# Design review: an antibody Fv against Schistosoma TEN1

The target was TEN1 from Schistosoma, a subunit of the telomere-associated CST complex.

Target sequence: MPRNAEVHICHGKYLVAGICKNRKFRLVGLQEQLSKEGHTPYLHDTSDLYEVTEIKVNEEVVHQCKVTDFQFGGDGELDPLCKIIVDKVNTAY

Starting Fv: VH: EVQLVESGGGLVQPGGSLRLSCAASEITSGKYYDRWVRQAPGKGLEWVSDIYRKHLKYYADSVKGRFSISRDNSKNTMYLQMSDLRAEDTAVYYCARTEYSEFKLNDVWGQGTTVTVSS VL: DIQMTQSPASLSASVGDRVTISCQASQDINDYLNWYQHKPGRAPKLLIFDADSLETGVPSRFSGSGSGTHFTLTISSLQPEDIATYYCLQDHNYPYTFGGGTKVEIK

Predicted structure:
């Protein structure tokens, strides 16, 4: 079965030095790597996830982490967290 | 400061194709989105498409399946390939670049290129 | 898709007046709301990002407020160079959507 999954990236608020702007840009590397693998990423900002990012495929959480664990910007190729998540998405059904 | 220059606009018949280009004068980082926004005569602004790096591409519903955004990083140029053009695609097309840092953003626009779709 | 409704569609005010423009989102967009100024024959210009953050080089008479579904742009003392159409843009979720615009004129 091809790995063209719909990948839902759910995240909430977090603080860096008391400021919470441009936070989505920590998730662009993951989205780039998922798209490179033929998946379709969807980004969701939700109020019930404080400092947590959840990655869902087929309504199941395949990974959980802090948004600050991702590198800021970039294409995600050298981010080991992005590789871990892509591998988990590729093996989900 | 980055300057953006659009080109490739013109008169085209319905069903035709055009490729718009957006050349940037420089790149200071890899932390930016490139964007197309259009304005039809007498209408407001309409978001058309975004691209981040190579693989993250997004389209308005009105153009999905007909337009394709791409970027050639060696030429520091973004493209919008428009196919199956319709009268409602007549507009001034602007390119824009949004550069991000952790705490601020910098937004730069081109002056626009005009696409006219008429029989 | 998220719909953005601006009001008023147009307004006319005197130099020095306080001007307020509203933007309503069809669903919660947190603070992912930007304001643009657009003068005919020119490129659009970003004024406010993330609902209330002023872009570099924008005069301090411009301010934004709001979160969730209701947002405002305020010009504390209208100047002749502020004649333009103003647009809100949500960048909470794709597809991104502009409001219909508010044309501001000097009477």
């Amino acid at each position: 079965m091809p790995r063209n999954a719909e990948v839902h990236i759910c995240h909430g608020k977090y603080l860096v030095a008391g400021i919470c702007k441009n936070r989505k840009f920590r998730l662009v590397g993951l989205q780039e790597q998922l798209s490179k693998e033929g998946h379709t990423p969807y980004l969701h900002d939700t109020s019930d996830l404080y400092e947590v990012t959840e990655i869902k495929v087929n309504e199941e959480v395949v990974h959980q982490c802090k948004v600050t664990d991702f590198q800021f910007g970039g294409d995600g190729e050298l981010d080991p967290l992005c590789k871990i998540i892509v591998d988990k998405v590729n093996t989900a059904y | 400061e980055v300057q953006l220059v659009e080109s490739g606009g013109g008169l085209v018949q319905p069903g035709g194709s055009l490729r718009l280009s957006c050349a940037a004068s420089e790149i200071t980082s890899g932390k930016y989105y490139d964007r197309w926004v259009r304005q039809a005569p007498g209408k407001g602004l309409e978001w058309v498409s975004d691209i981040y790096r190579k693989h993250l591409k997004y389209y308005a519903d009105s153009v999905k399946g007909r337009f394709s955004i791409s970027r050639d990083n060696s030429k520091n140029t973004m493209y919008l390939q428009m196919s199956d053009l319709r009268a409602e695609d007549t507009a001034v097309y602007y390119c824009a670049r949004t550069e991000y840092s952790e705490f601020k953003l910098n937004d730069v626009w081109g002056q626009g290129t005009t696409v006219t779709v008429s029989s | 898709d998220i719909q953005m409704t601006q009001s008023p569609a147009s307004l006319s005010a005197s130099v020095g007046d306080r001007v307020t423009i509203s933007c309503q989102a069809s669903q919660d967009i947190n603070d992912y709301l930007n304001w643009y100024q657009h003068k005919p024959g020119r490129a659009p210009k970003l004024l406010i990002f993330d609902a209330d953050s002023l872009e570099t080089g924008v005069p301090s008479r411009f301010s934004g407020s709001g979160s969730g579904t209701h947002f405002t742009l305020t010009i504390s003392s209208l100047q002749p160079e502020d004649i333009a159409t103003y647009y809100c843009l949500q960048d909470h979720n794709y597809p991104y959507t502009f409001g219909g615009g508010t044309k501001v004129e000097i009477k």

The site was largely helical, with a basic stretch (Lys21, Arg23, Lys24, Arg26), hydrophobic side chains (Phe25, Val28) near the Phe72–Gly74 loop, and acidic Glu32 and Asp45.

Binder residues are labelled heavy or light, and all others belong to the target. Numbering is sequential along each chain, not by an antibody scheme. The structures and binding effects, however plausible, were computed rather than measured.

## Trial 1: heavy E102P

When heavy E102P went into the starting design, predicted affinity fell sharply. Heavy Glu102 had formed a salt bridge with Arg26, rested against Phe72 and made a backbone hydrogen bond to Arg23. The variant could not be placed reliably on the target. Proline removes the charge and restricts the backbone, and either could have mattered.

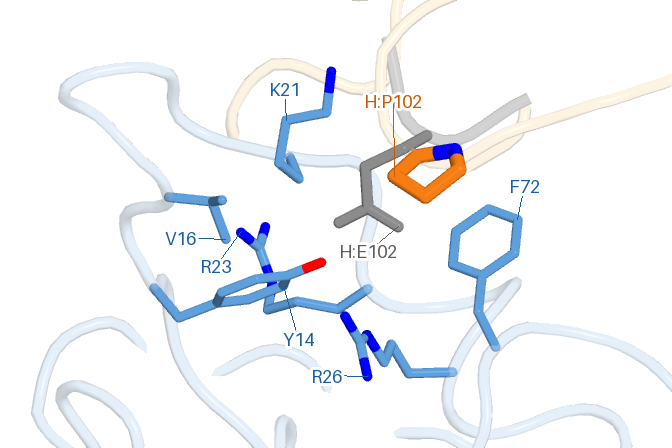
Heavy E102P, old side chain gray and new orange, with target Tyr14, Val16, Lys21, Arg23, Arg26 and Phe72 in blue. Here and below, any dashes link polar atoms that lie close in one sampled model; the description keeps to bonds found in a majority of the models.

## Trial 2: heavy D107P

For heavy D107P, the predicted binding verdict was favorable, and this variant became the current lead. Neither side chain made lasting contact with the target. Elsewhere, heavy Arg53 gained contact with Glu32, heavy Lys31 exchanged Phe25 for Gly73, and heavy Tyr52 lost its Phe25 packing and Gly74 hydrogen bond. Proline may have reshaped CDR-H3, but the contacts gave no clear explanation.

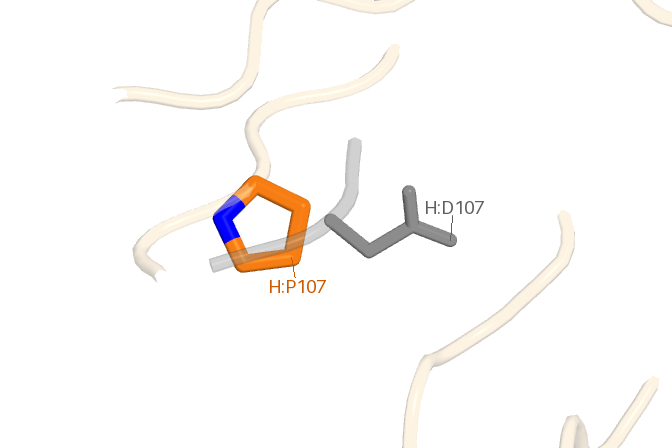
Heavy D107P, with no target residue near enough to draw.

## Trial 3: heavy L105E

Computed binding for heavy L105E was essentially unaltered, so the mutation was not kept. Like leucine, glutamate lay against Phe25, and it added a salt bridge with Arg23. The cost of stripping water from the carboxylate may have offset that gain.

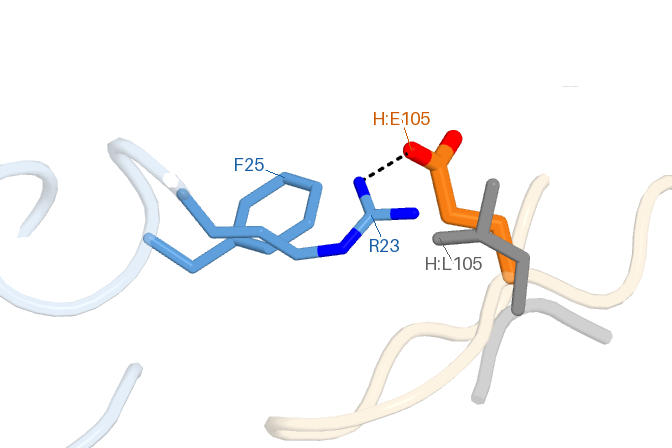
Heavy L105E with target Arg23 and Phe25.

## Trial 4: heavy L56R, Y58H, S101W and light H92D

I judged heavy L56R, Y58H and S101W with light H92D a large loss for predicted binding. Heavy Leu56 had contacted Gln31 and Glu32, and light His92 had made a backbone hydrogen bond to Lys24. Heavy Tyr58 had only grazed Gln31, as heavy Ser101 had Phe25 and Phe72. No dependable binding arrangement emerged. Tryptophan may have crowded the phenylalanines, but no single mutation could be blamed.

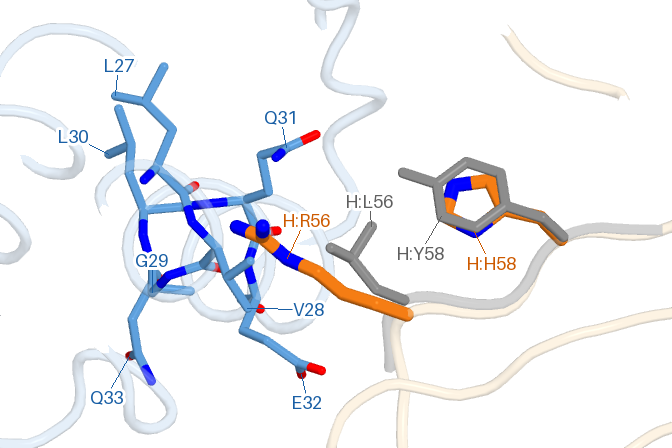
Heavy L56R and Y58H laid onto the earlier design's pose, near target Val28, Gln31 and Glu32.

## Trial 5: heavy R53S

With heavy R53S, the Fv was predicted to bind much more readily, and it became the current lead. Arginine had lain against Glu32, Gly74 and Asp75 without forming a salt bridge. Serine contacted only Glu32, hydrogen-bonding through its side chain. Heavy His55 also gained a hydrogen bond to Glu32, and heavy Tyr52 returned to Phe25. The smaller residue probably let CDR-H2 settle against the helix.

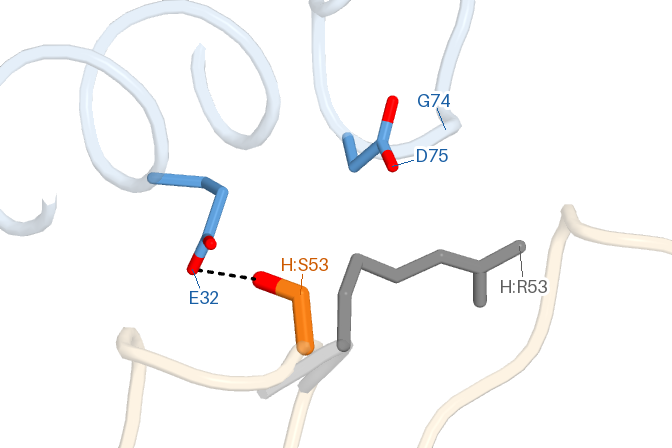
Heavy R53S with target Glu32, Gly74 and Asp75.

## Trial 6: heavy Y33T

Putting heavy Y33T into the current lead lowered predicted affinity greatly. Tyrosine had leaned on Phe25, whereas threonine held no stable contact. Heavy Tyr52 also left Phe25, and gains elsewhere, including a salt bridge from light Asp31 to Lys13, did not compensate. Threonine was probably too short to maintain the aromatic cluster.

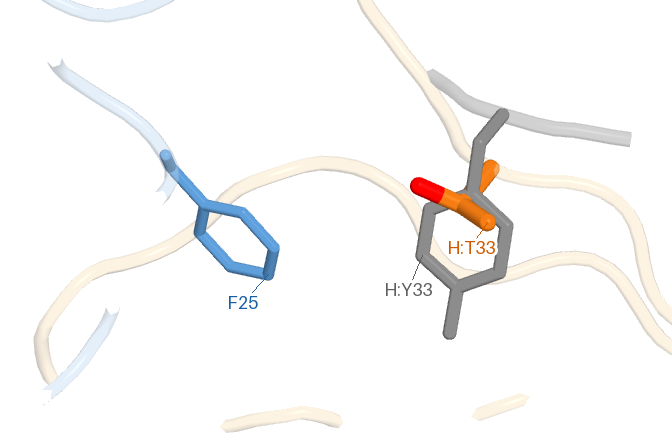
Heavy Y33T with target Phe25.

## Trial 7: heavy Y100F

For heavy Y100F, the modelled verdict on binding was strongly unfavorable. Phenylalanine kept tyrosine's contacts with Phe25, Phe72 and Gly73 and added Val28, while heavy Tyr52 lost Phe25. Without its hydroxyl, the ring may have shifted and disturbed that packing, although the contacts hardly explained so large a drop.

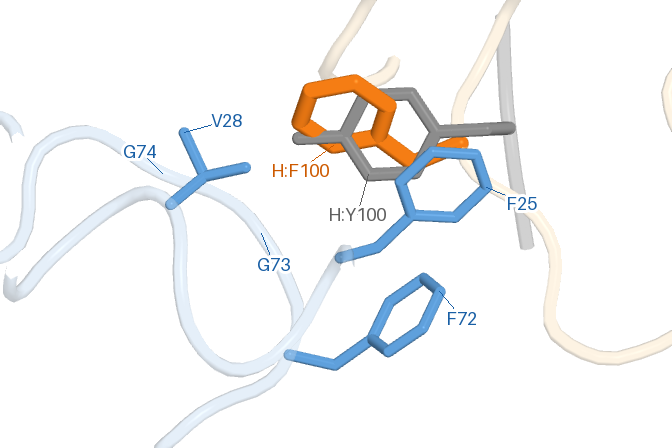
Heavy Y100F with target Phe25, Val28 and Phe72–Gly74.

## Trial 8: heavy S53D

The computed result for heavy S53D was weaker binding. Aspartate gave up serine's hydrogen bond to Glu32 and placed a negative charge near both Glu32 and Asp75, making repulsion the likely cause. Light-chain contacts also shifted, with light Asp50 losing a salt bridge to Arg23 and light Asp91 gaining one to Lys24.

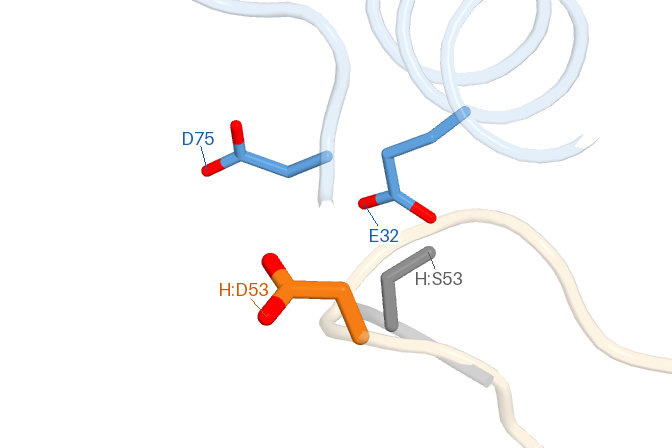
Heavy S53D with target Glu32 and Asp75.

## Trial 9: light H92Y

I rated light H92Y neutral for predicted binding, and the current lead stood. Histidine's backbone hydrogen bond to Lys24 disappeared, and tyrosine merely brushed Asp45. CDR-H3 meanwhile traded contacts with Ile19 and Lys21 for others with Cys20 and Asn22. The lost bond was apparently dispensable or compensated.

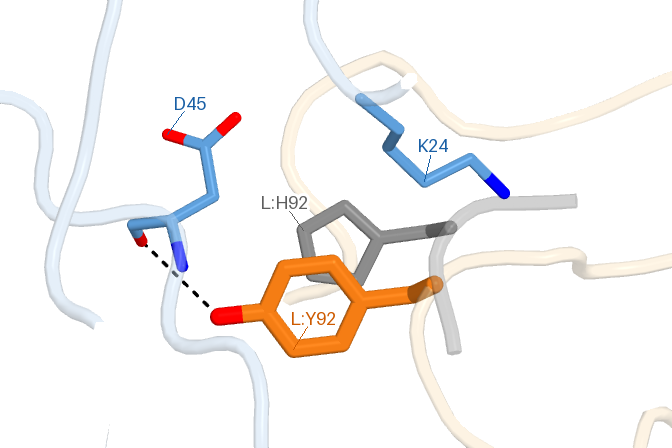
Light H92Y with target Lys24 and Asp45.

## Trial 10: heavy Y100V

Carrying heavy Y100V, the Fv was expected to bind less readily. Valine retained Phe25 and Phe72 and picked up Asn22, but no longer reached Gly73. Its shorter reach may have hurt, though the contacts did not explain why it cost less than phenylalanine.

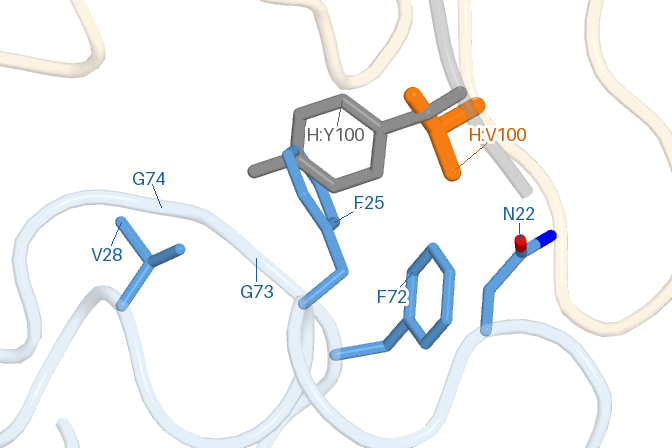
Heavy Y100V with target Asn22, Phe25, Val28 and Phe72–Gly74.

## Trial 11: heavy Y52F, L56Y, Y100R and light N30G

When heavy Y52F, L56Y and Y100R went in with light N30G, predicted affinity fell steeply. Heavy Tyr52, Leu56 and Tyr100 had together covered Phe25, Val28 and Phe72, and light Asn30 had hydrogen-bonded to Asp45. The variant's placement was too uncertain to assign contacts. Arginine plausibly suited the hydrophobic patch poorly, but its effect was not isolated.

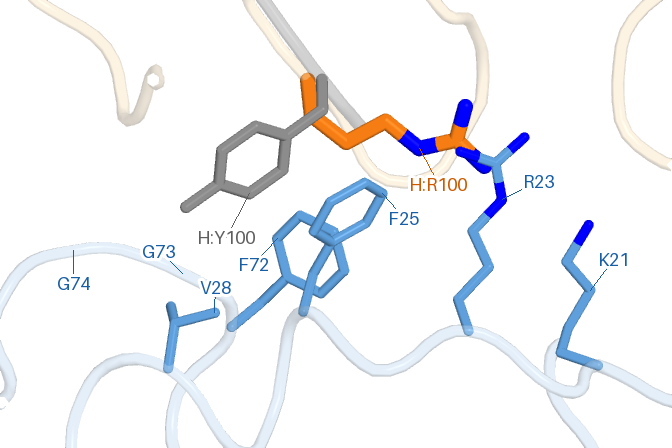
Heavy Y100R laid onto the earlier design's pose, near target Arg23, Phe25, Val28 and Phe72.

## Trial 12: heavy S29F, S53A, K104E and light E55Q

For heavy S29F, S53A and K104E with light E55Q, the predicted binding verdict was favorable, and all four entered the current lead. Heavy Ala53 stayed against Glu32 without serine's hydrogen bond. Heavy Glu104 made a backbone hydrogen bond to Asn22, where lysine had held no contact. Heavy position 29 and light position 55 had no persistent contact before or after.

Heavy Tyr100 gained a hydrogen bond to the Gly74 backbone, and heavy Ser101 and Leu105 engaged Asn22, while CDR-H3 lost contacts with Tyr14 and Lys21. Reversing a positive charge near the basic stretch may have helped, but the credit belonged to the group.

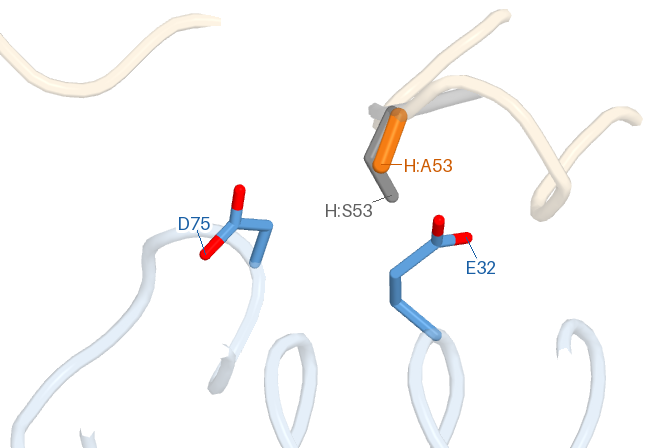
Heavy S53A with target Glu32 and Asp75.

## Trial 13: heavy K31R, Y52L, S101N and L105E

Computed binding for heavy K31R, Y52L, S101N and L105E was weaker. Heavy Arg31 replaced packing against Phe72 with a hydrogen bond to its backbone, and heavy Glu105 again paired with Arg23. However, heavy Leu52 missed Phe25, heavy positions 101, 104 and 105 lost Asn22, and heavy Tyr100 lost its Gly74 bond. These losses seemingly outweighed the new polar contacts.

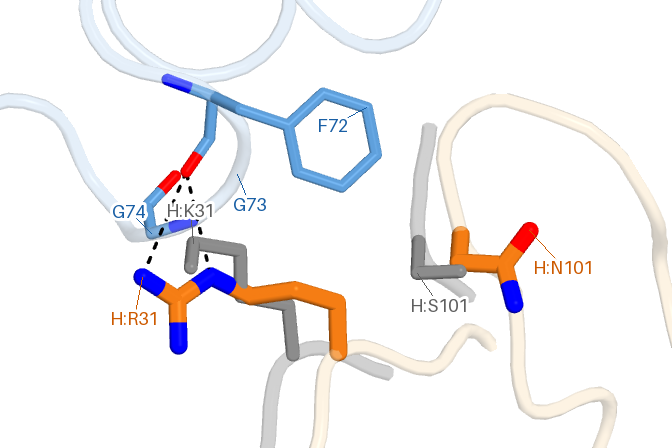
Heavy K31R and S101N with target Phe72, Gly73 and Gly74.

## Trial 14: heavy Y33L, Y52L, A53S and light Y32T

I counted heavy Y33L, Y52L and A53S with light Y32T a major setback for predicted binding. The leucines only skimmed Phe25 and Val28, where tyrosines had packed. Light Tyr32 had lain along Arg23, Lys24 and Asp45, hydrogen-bonding to Arg23 and Asp45, whereas threonine scarcely reached Asp45. Heavy Ser53 restored its Glu32 hydrogen bond. Since serine had served in an earlier lead, the combined loss of tyrosines was the likelier cause.

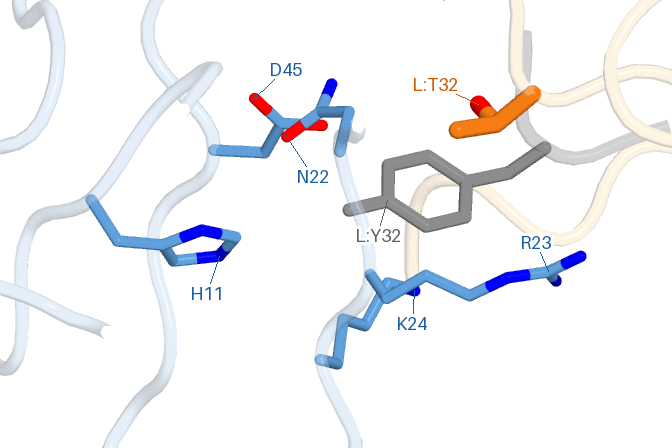
Light Y32T with target His11, Asn22, Arg23, Lys24 and Asp45.

## Trial 15: heavy A53G, Y100L, L105P and light N30S

With heavy A53G, Y100L and L105P plus light N30S, the Fv was predicted to bind far less readily. Heavy Gly53 hardly met Glu32, heavy Leu100 lost Gly73 and Gly74, and heavy Pro105 gave up Asn22 and Phe25. Light Ser30 lacked asparagine's hydrogen bond to Arg23. Contact thinned at every mutated position, so the damage may have been shared.

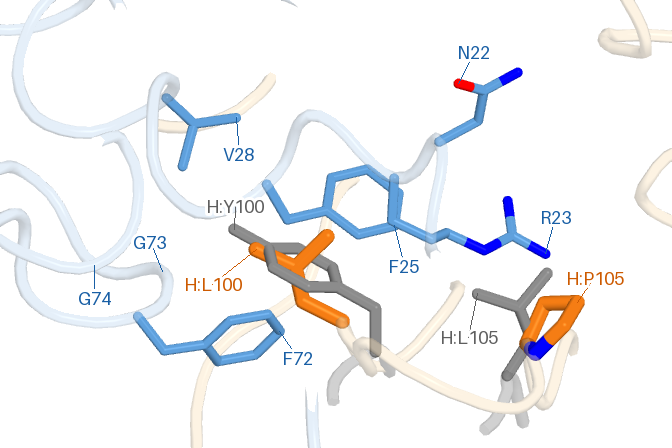
Heavy Y100L and L105P with target Asn22, Arg23, Phe25, Val28 and Phe72–Gly74.

## Trial 16: heavy Y100A

Putting heavy Y100A into the current lead cut predicted affinity severely. Alanine still touched Phe25 and Phe72 but lost the Gly73 contact and Gly74 hydrogen bond. Heavy Leu105 left Phe25, and light Asn30 and Asp50 lost their bonds to Arg23 and Asn22, respectively. This suggested that tyrosine also supported the wider interface.

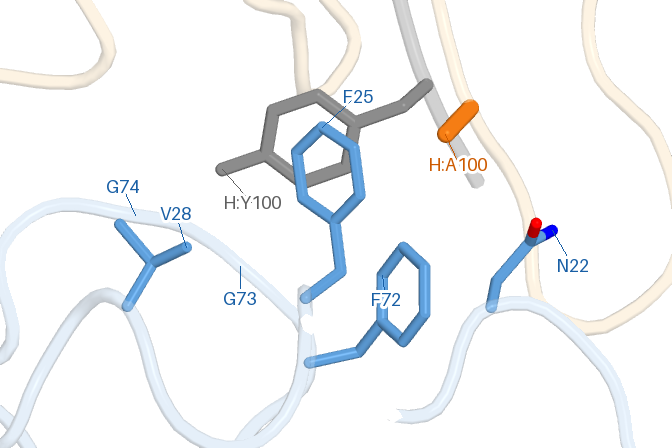
Heavy Y100A with target Asn22, Phe25, Val28 and Phe72–Gly74.

## Final design: heavy S29F, R53A, K104E, D107P and light E55Q

The best design came from trial 12, building on trials 2 and 5. It was predicted to bind far better than the start, with a confidently modelled interface.

Final Fv: VH: EVQLVESGGGLVQPGGSLRLSCAASEITFGKYYDRWVRQAPGKGLEWVSDIYAKHLKYYADSVKGRFSISRDNSKNTMYLQMSDLRAEDTAVYYCARTEYSEFELNPVWGQGTTVTVSS VL: DIQMTQSPASLSASVGDRVTISCQASQDINDYLNWYQHKPGRAPKLLIFDADSLQTGVPSRFSGSGSGTHFTLTISSLQPEDIATYYCLQDHNYPYTFGGGTKVEIK

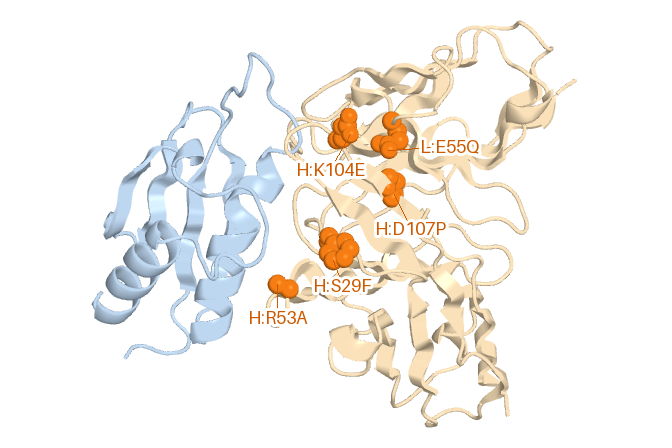
The final complex, target pale blue and binder pale orange, with side chains that differ from the start as orange spheres.

## What this target wants from a binder

The predictions favored tyrosines around Phe25, at heavy positions 33, 52 and 100. The evidence was firmest for heavy Tyr100, which even phenylalanine could not replace, followed by heavy Tyr33. Heavy Tyr52 was changed only alongside other residues, as was light Tyr32, which spanned Arg23 and Asp45.

Near Glu32, they favored a small, uncharged side chain at heavy position 53: serine or, in combination, alanine. The basic stretch was met by acids, with heavy Glu102 at Arg26, light Asp31 at Arg23 and light Asp91 at Lys24, while CDR-H3 made backbone hydrogen bonds to Asn22.

The predictions argued against trimming the interface tyrosines, against arginine or aspartate at heavy position 53, and against proline at heavy position 102, although proline helped at heavy position 107, which had no lasting target contact. An added salt bridge alone, as with heavy L105E, did not ensure better predicted binding.